The binder, a nanobody, covered a patch of helices and loops on a transcription factor zinc-finger domain-containing protein from unclassified Elusimicrobiota. Every structure and outcome here was computed, and none was measured.

Target sequence: MAHCPKCRVIELEEFDSEKGIKLDQCPECGGRWFDMGELEKSSAHPEKVAQAKIDGPLRPRETDRNCPRCDRAMLNAGFISEFLRADLCQDGHGLWLDKHELHLVDKLLAE

Starting nanobody: QVQLVESGGRLVQTGGSLRLSCAASGDVDSINLMGWFRQAPGKEREFVAAIFLDDGETYYADSVAGRFTISRDNAKNTVALQMNSLKPEDTAIYYCAAGVRIQSVVWKTYWGQGTQVTVSS

The predicted pose of the binder on its target:
């Protein structure tokens, strides 16, 4: 069972996003887990997400938040901007965004 | 180039209030968003609040939601952080930050020097 990296004991719930992509969300804090590739599919601008990934992580640091797929500690890093911090699985399973980070992604990628 | 100067940090009692201010200068027309981060002793710098300068939309970290309010004064290119119901856990150096979009997905962040907030029991 996949657990919320932030709330730890709370299980993630699958839901259908507005883009028709099945995503995992914490019912307590509202953060979301994106398996590899899902952030791109969830974005109106998948090429912008891909370009941001090529730029790489900003000020990365290890965190006590664990990947919901492999349970290893993740890497907290700026993504697109220092205002947007994500938790990245070091084995490439995906990334976690807190609730407020979800709203920032849309604003930072908008033209 | 953008320069940011914070002010207003001081010692306050638990339950008290404090207002921080950040003045931007230089290429201020290029700034897309402004916000506040904080760093407590022995901890990583963390996001506190942000405001987009085009539409005024605001964002808050869960730990401060409902207690802190970010606002801006367009005429003075300043943002303020009103901090209410302060707790000892809010003790930190507070940094003003400005985000500038360089290209479609390329952002640059400018940082102030920080202002110390200490909340005593």
């Amino acid at each position: 069972m996949a657990h919320c990296p932030k709330c730890r004991v709370i299980e993630l719930e699958e839901f259908d996003s507005e883009k028709g992509i099945k995503l995992d969300q914490c019912p307590e804090c509202g953060g979301r887990w994106f398996d590899m590739g899902e952030l791109e599919k969830s974005s109106a601008h998948p090429e912008k997400v891909a370009q941001a990934k090529i730029d790489g992580p900003l000020r990365p640091r290890e965190t006590d938040r664990n990947c919901p797929r492999c349970d290893r500690a993740m890497l907290n890093a700026g993504f697109i901007s220092e205002f947007l911090r994500a938790d990245l699985c070091q084995d490439g399973h995906g990334l976690w965004l807190d609730k407020h980070e979800l709203h920032l992604v849309d604003k930072l990628l908008a033209e | 180039q953008v320069q940011l100067v914070e002010s207003g940090g001081r010692l306050v009692q638990t339950g008290g209030s404090l207002r921080l201010s950040c003045a931007a200068s230089g290429d201020v027309d290029s700034i897309n968003l402004m916000g506040w981060f904080r760093q407590a002793p022995g901890k990583e710098r963390e996001f506190v609040a942000a405001i987009f300068l085009d539409d005024g939309e605001t964002y808050y970290a869960d730990s401060v939601a409902g207690r802190f309010t970010i606002s801006r004064d367009n005429a003075k290119n300043t943002v303020a952080l009103q901090m209410n119901s302060l707790k000892p856990e809010d003790t930190a150096i507070y940094y003003c930050a400005a985000g500038v979009r360089i290209q479609s997905v390329v952002w640059k962040t400018y940082w102030g020097q920080g202002t110390q907030v200490t909340v005593s029991s």

Numbering runs sequentially along each chain, not by an antibody scheme. At the start, the target's loop residue Phe83 lay against the nanobody's Leu33, Phe37, Ala50 and Ala97. CDR2 covered a target helix bearing His103, Leu104, Lys107 and Leu108, while CDR3 reached the target's Lys48, Gln51 and Ile80 to Glu82.

## Round 1: A50G+G99L

The predicted affinity was compromised by A50G+G99L. In CDR3, Leu99 reached the target's Ser81, Phe83 and Leu108, where glycine had only grazed Phe83. In CDR2, however, Gly50 gave up alanine's packing on Phe83, and the binder's Thr109 left the target's Glu82. Neither substitution could be blamed alone.

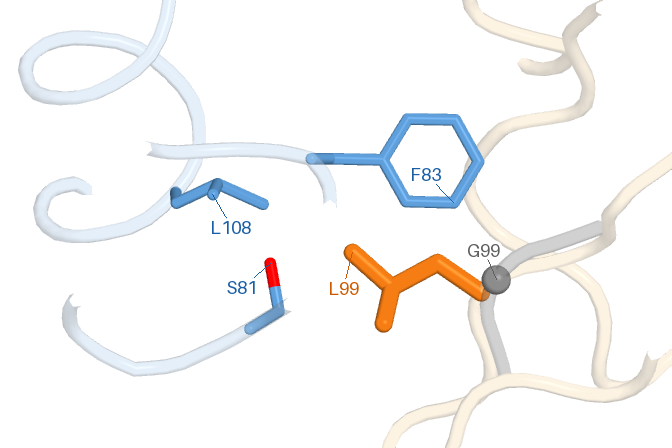
G99L beside the target's Ser81, Phe83 and Leu108, with the old side chain gray, the new one orange and target residues blue. Here and below, any dashes link polar atoms that lie close in one sampled model; the text goes by what most predictions agree on, which may be fewer bonds.

## Round 2: V105P

The modelled interface after V105P was plausibly as stable as before. Proline lay against the target's Lys48 and Gln51 just as valine had, suggesting that either compact nonpolar residue suited this CDR3 position. Valine was kept.

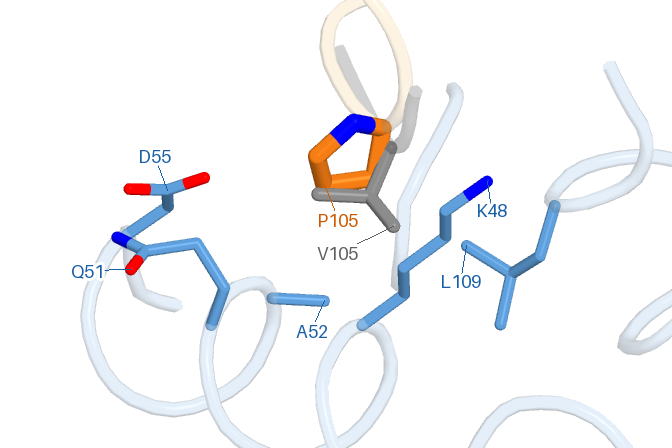
V105P with the target's Lys48, Gln51, Ala52, Asp55 and Leu109.

## Round 3: A98N

A98N was predicted to be a neutral change and was not adopted. Alanine and asparagine each only brushed the target's Phe83, so this CDR3 side chain probably contributed little.

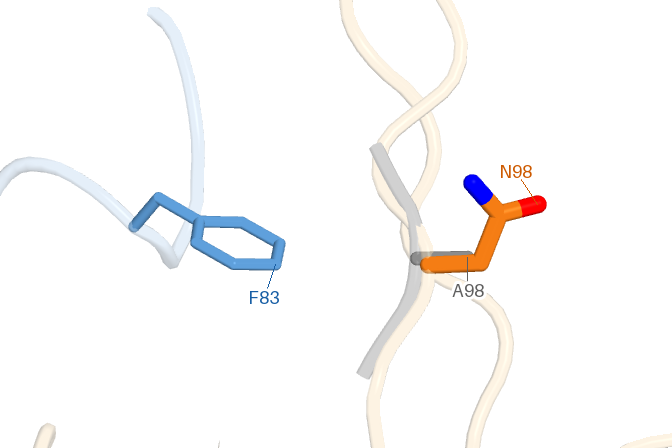
A98N near the target's Phe83.

## Round 4: S104E

The S104E variant and the working design were expected to bind about equally. In CDR3, serine's hydrogen bond to the target's Lys48 became a salt bridge with added packing. Exposed charge pairs often barely repay the cost of shedding water, which may explain the tie. Serine stayed.

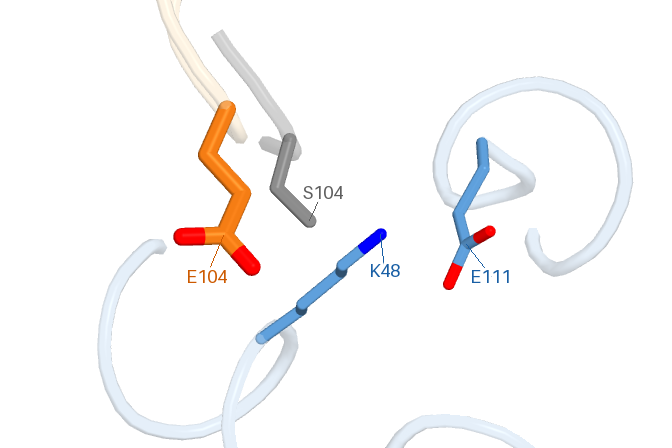
S104E with the target's Lys48 and Glu111.

## Round 5: V106R

Predicted affinity improved with V106R, which entered the working design. Valine had skimmed the target's Asp55, and arginine skimmed Ile80 as well. A positive charge near the aspartate may have helped, but such faint CDR3 contacts did not explain the gain.

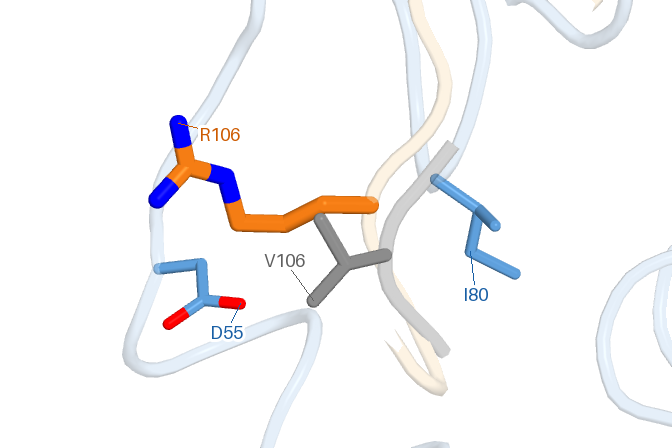
V106R near the target's Asp55 and Ile80.

## Round 6: G35S

After G35S, the modelled interface was plausibly far less stable. This CDR1 glycine had hardly touched the target's Phe83. Serine pressed on the ring, which lost the binder's Ala50 and met Thr109 instead, while Thr109 left the target's Glu82. Glycine apparently provided room for Phe83 to settle.

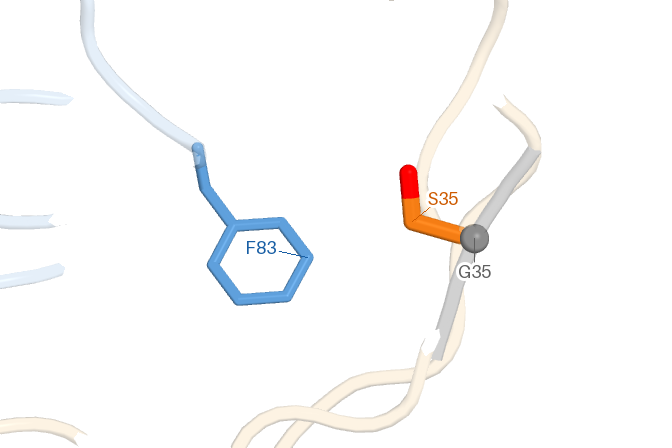
G35S beside the target's Phe83.

## Round 7: Y59K+R106L

Y59K+R106L was predicted to make a much worse binder. In CDR2, Tyr59 had rested on the target's His103 and Leu104. Lysine kept Leu104 but traded His103 for His100, a salt bridge to the target's Glu101 and a hydrogen bond to the Phe83 backbone. Leu106 made no lasting contact, and the binder's Trp107 lost a hydrogen bond to the target's Leu108 backbone. The new polar links evidently did not compensate, though either substitution could have caused the drop.

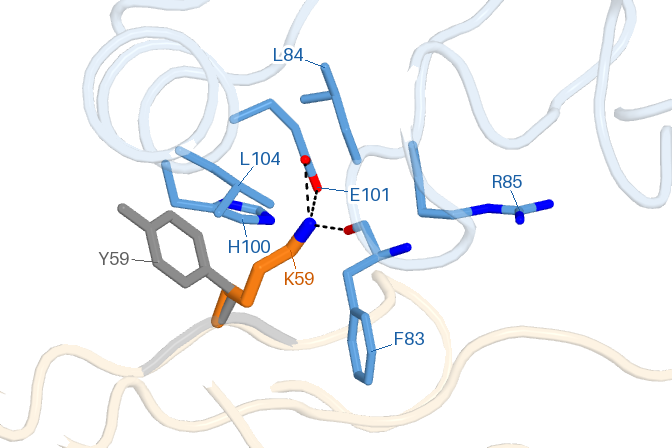
Y59K, with the old binder laid onto the new pose, among the target's Phe83, Leu84, Arg85, His100, Glu101 and Leu104.

## Round 8: Y59S

The Y59S variant was expected to bind more weakly than the working design. Serine still touched the target's Leu104 but, like lysine, missed His103. Tyrosine's broad ring probably covered this helix better.

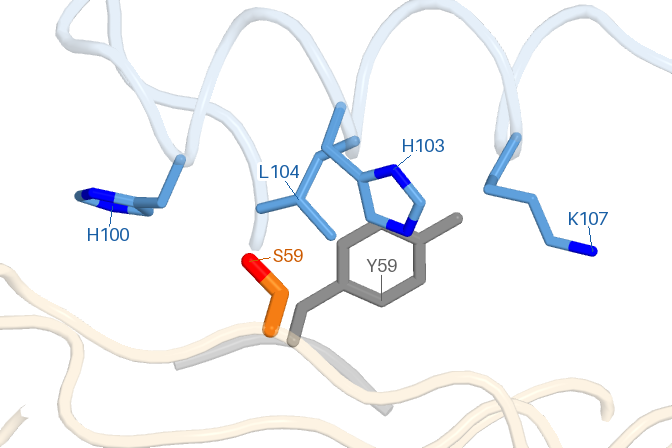
Y59S with the target's His100, His103, Leu104 and Lys107.

## Round 9: F52Q

Predicted affinity was severely compromised by F52Q. In CDR2, phenylalanine had nestled against the target's Leu104, Lys107 and Leu108, whereas glutamine held no stable contact. The leucines and the lysine's hydrocarbon stem form a greasy surface that a polar amide presumably served poorly.

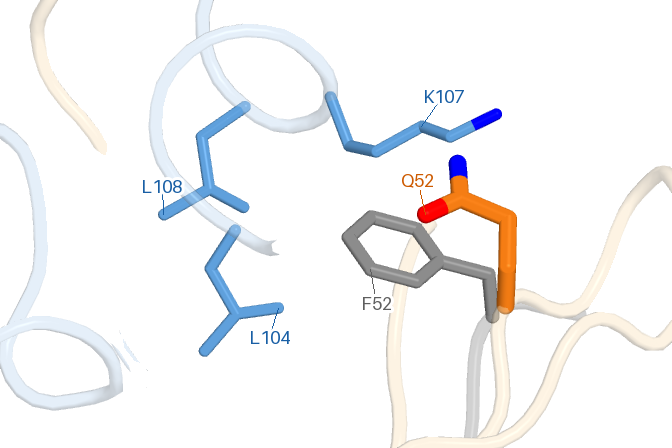
F52Q facing the target's Leu104, Lys107 and Leu108.

## Round 10: W107Y

The modelled interface after W107Y was plausibly more stable, and the substitution was carried forward. Tyrosine preserved tryptophan's packing on the target's Ile80, Ser81 and Leu108 and its hydrogen bond to the Leu108 backbone. It added a main-chain hydrogen bond with Ile80, while the binder's Arg106 reached the target's Gly56 backbone and Leu58. The smaller ring may have let CDR3 sit closer.

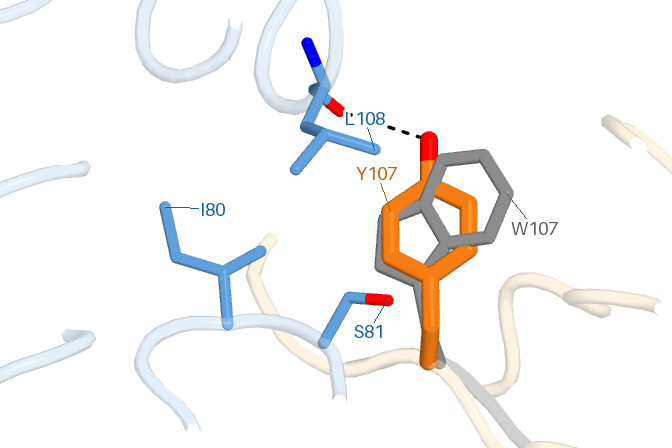
W107Y against the target's Ile80, Ser81 and Leu108.

## Round 11: T109K

T109K was predicted to make a far worse binder. This CDR3 threonine had leaned on the target's Glu82, but with lysine no reliable binding arrangement emerged. No contacts were available to explain the loss, but an opposite charge beside Glu82 was clearly no guarantee of a gain.

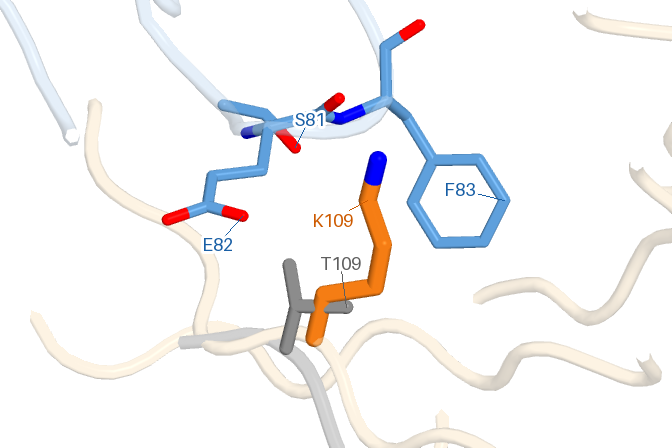
T109K with the target's Ser81, Glu82 and Phe83.

## Round 12: Q103T+S104P

The Q103T+S104P variant was expected to bind more tightly and became the working design. Before and after, binder position 103 only grazed the target's Asp55, and position 104 its Lys48 and Leu109. Contacts thus offered no explanation. Proline and branched threonine may have stiffened CDR3 in a useful shape, but their effects were not separated.

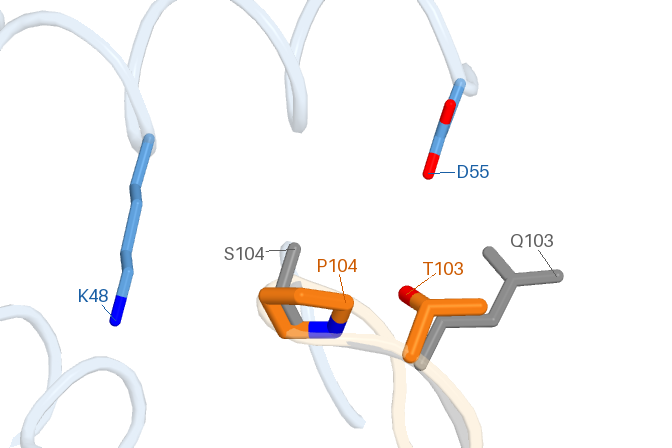
Q103T+S104P near the target's Lys48 and Asp55.

## Round 13: R106L

Predicted affinity fell with R106L. By now, Arg106 donated hydrogen bonds to the backbone of the target's Asp55 and Gly56 and lay against Leu58. Leucine retained only the packing, suggesting that arginine's polar tip mattered.

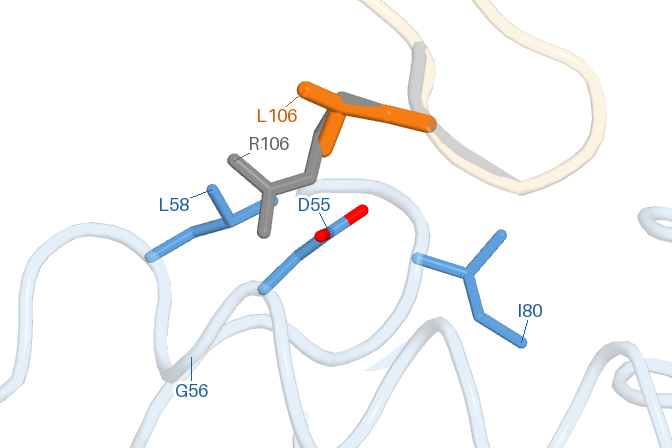
R106L with the target's Asp55, Gly56, Leu58 and Ile80.

## Round 14: F52Y+R101D

After F52Y+R101D, the modelled interface was plausibly much less stable. Tyr52 kept the target's Lys107 but lost Leu104 and Leu108, and the binder's Asp54 lost its salt bridge to Lys107. In CDR3, Asp101 exchanged arginine's hydrogen bonds to the target's Leu108 and Ala110 backbone for a salt bridge with Lys48. Either change could have been responsible.

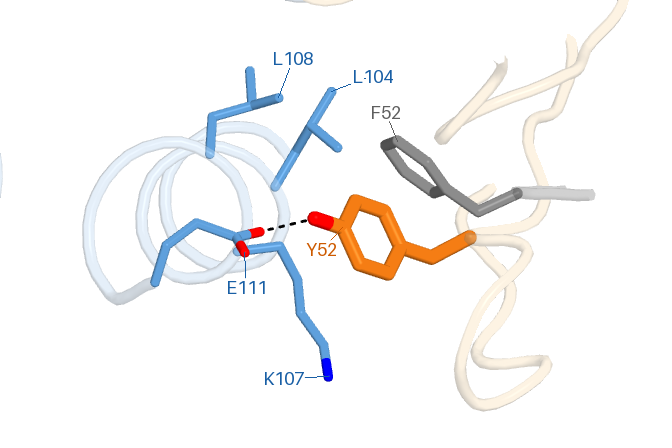
F52Y with the target's Leu104, Lys107, Leu108 and Glu111.

## Round 15: T103F

T103F was predicted to make a worse binder. Threonine had lightly touched the target's Asp55, while phenylalanine found no consistent partner. Neighbouring CDR3 residues gained contacts, so the reason was unclear, though a large ring left exposed may have been costly.

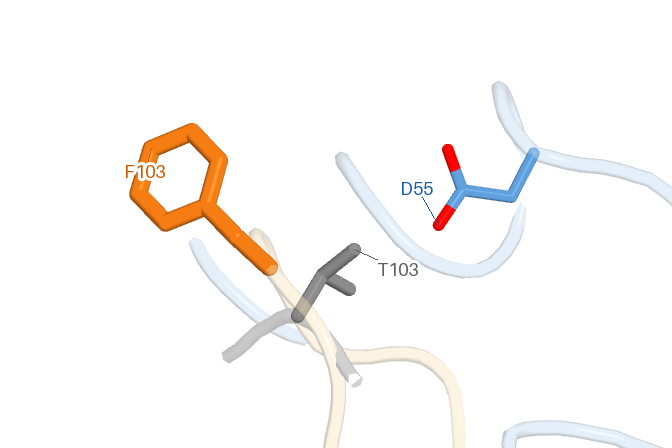
T103F near the target's Asp55.

## Round 16: R101L

The R101L variant and the working design were expected to bind about equally. Leucine gave up the hydrogen bonds to the target's Leu108 and Ala110 backbone and rested on Glu111 instead. Those bonds therefore seemed replaceable, although arginine was retained.

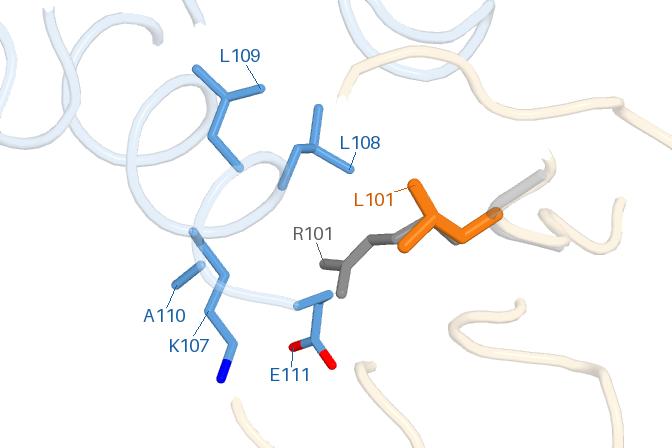
R101L beside the target's Lys107, Leu108, Leu109, Ala110 and Glu111.

## Round 17: F52Y+R106K

Predicted affinity dropped sharply with F52Y+R106K. Tyr52 again held the target's Lys107 without Leu104 or Leu108. Lys106 preserved the charge but none of arginine's contacts with the target's Asp55, Gly56 and Leu58. The recurring loss of the leucines hinted that tyrosine's hydroxyl fitted poorly, but F52Y was never tested alone.

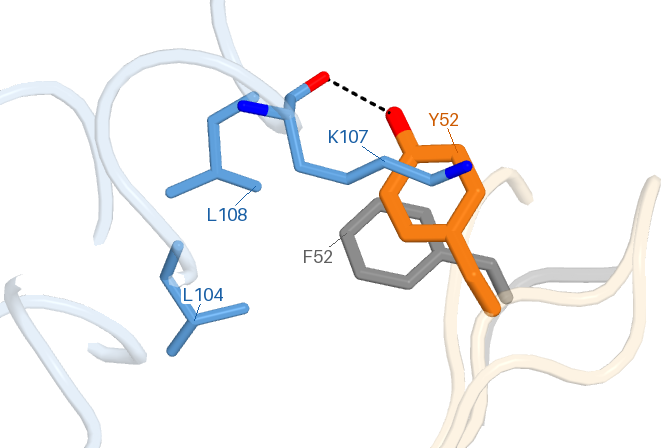
F52Y facing the target's Leu104, Lys107 and Leu108.

## Round 18: G35V

The modelled interface after G35V was plausibly less stable. Valine pressed on the target's Phe83, which parted from the binder's Phe47 and Ala50 and met Thr109. Polar and nonpolar side chains here had now shifted the ring's contacts similarly, pointing to crowding, although that did not explain why the smaller serine fared worse.

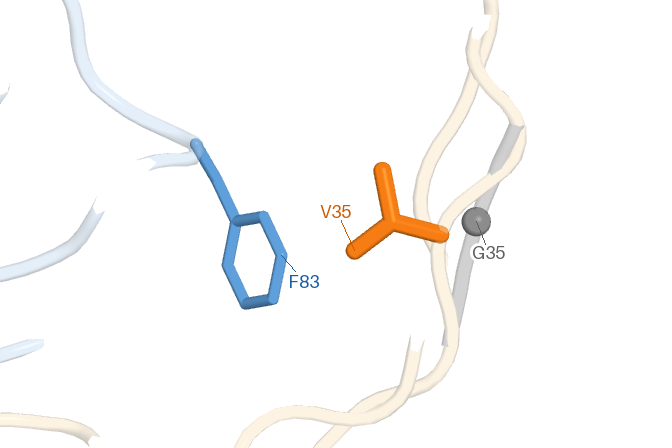
G35V beside the target's Phe83.

## The final design

The best design carried Q103T+S104P+V106R+W107Y, all in CDR3. It was predicted to bind far better than the starting nanobody, with a confidently modelled interface.

Final nanobody: QVQLVESGGRLVQTGGSLRLSCAASGDVDSINLMGWFRQAPGKEREFVAAIFLDDGETYYADSVAGRFTISRDNAKNTVALQMNSLKPEDTAIYYCAAGVRITPVRYKTYWGQGTQVTVSS

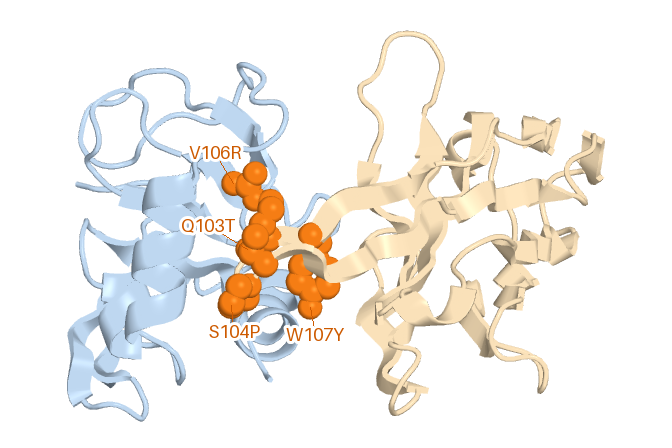
The whole final complex, with the target pale blue, the binder pale orange and side chains that differ from the start as orange spheres.

The predictions favored a roomy nonpolar pocket for the target's Phe83, lined by the binder's Leu33, Phe37, Phe47, Ala50 and Ala97, with glycine at position 35. On the target helix carrying His103, Leu104, Lys107 and Leu108, they favored aromatic cover from Phe52 and Tyr59. The binder's Asp54, Asp55 and Glu57 paired with Lys107, though none was varied.

In CDR3, they favored Tyr107 against the target's Ile80, Ser81 and Leu108, Arg106 to reach the backbone of its Asp55 and Gly56, and Thr103 together with Pro104. Binder positions 98, 101 and 105 tolerated asparagine, leucine and proline, respectively.

The predictions argued against adding a side chain at binder position 35, replacing the rings at 52 or 59 with polar residues, and placing phenylalanine at 103, leucine at 106 or lysine at 109. New salt bridges never came with a predicted gain, whereas preserved packing with added backbone hydrogen bonds did.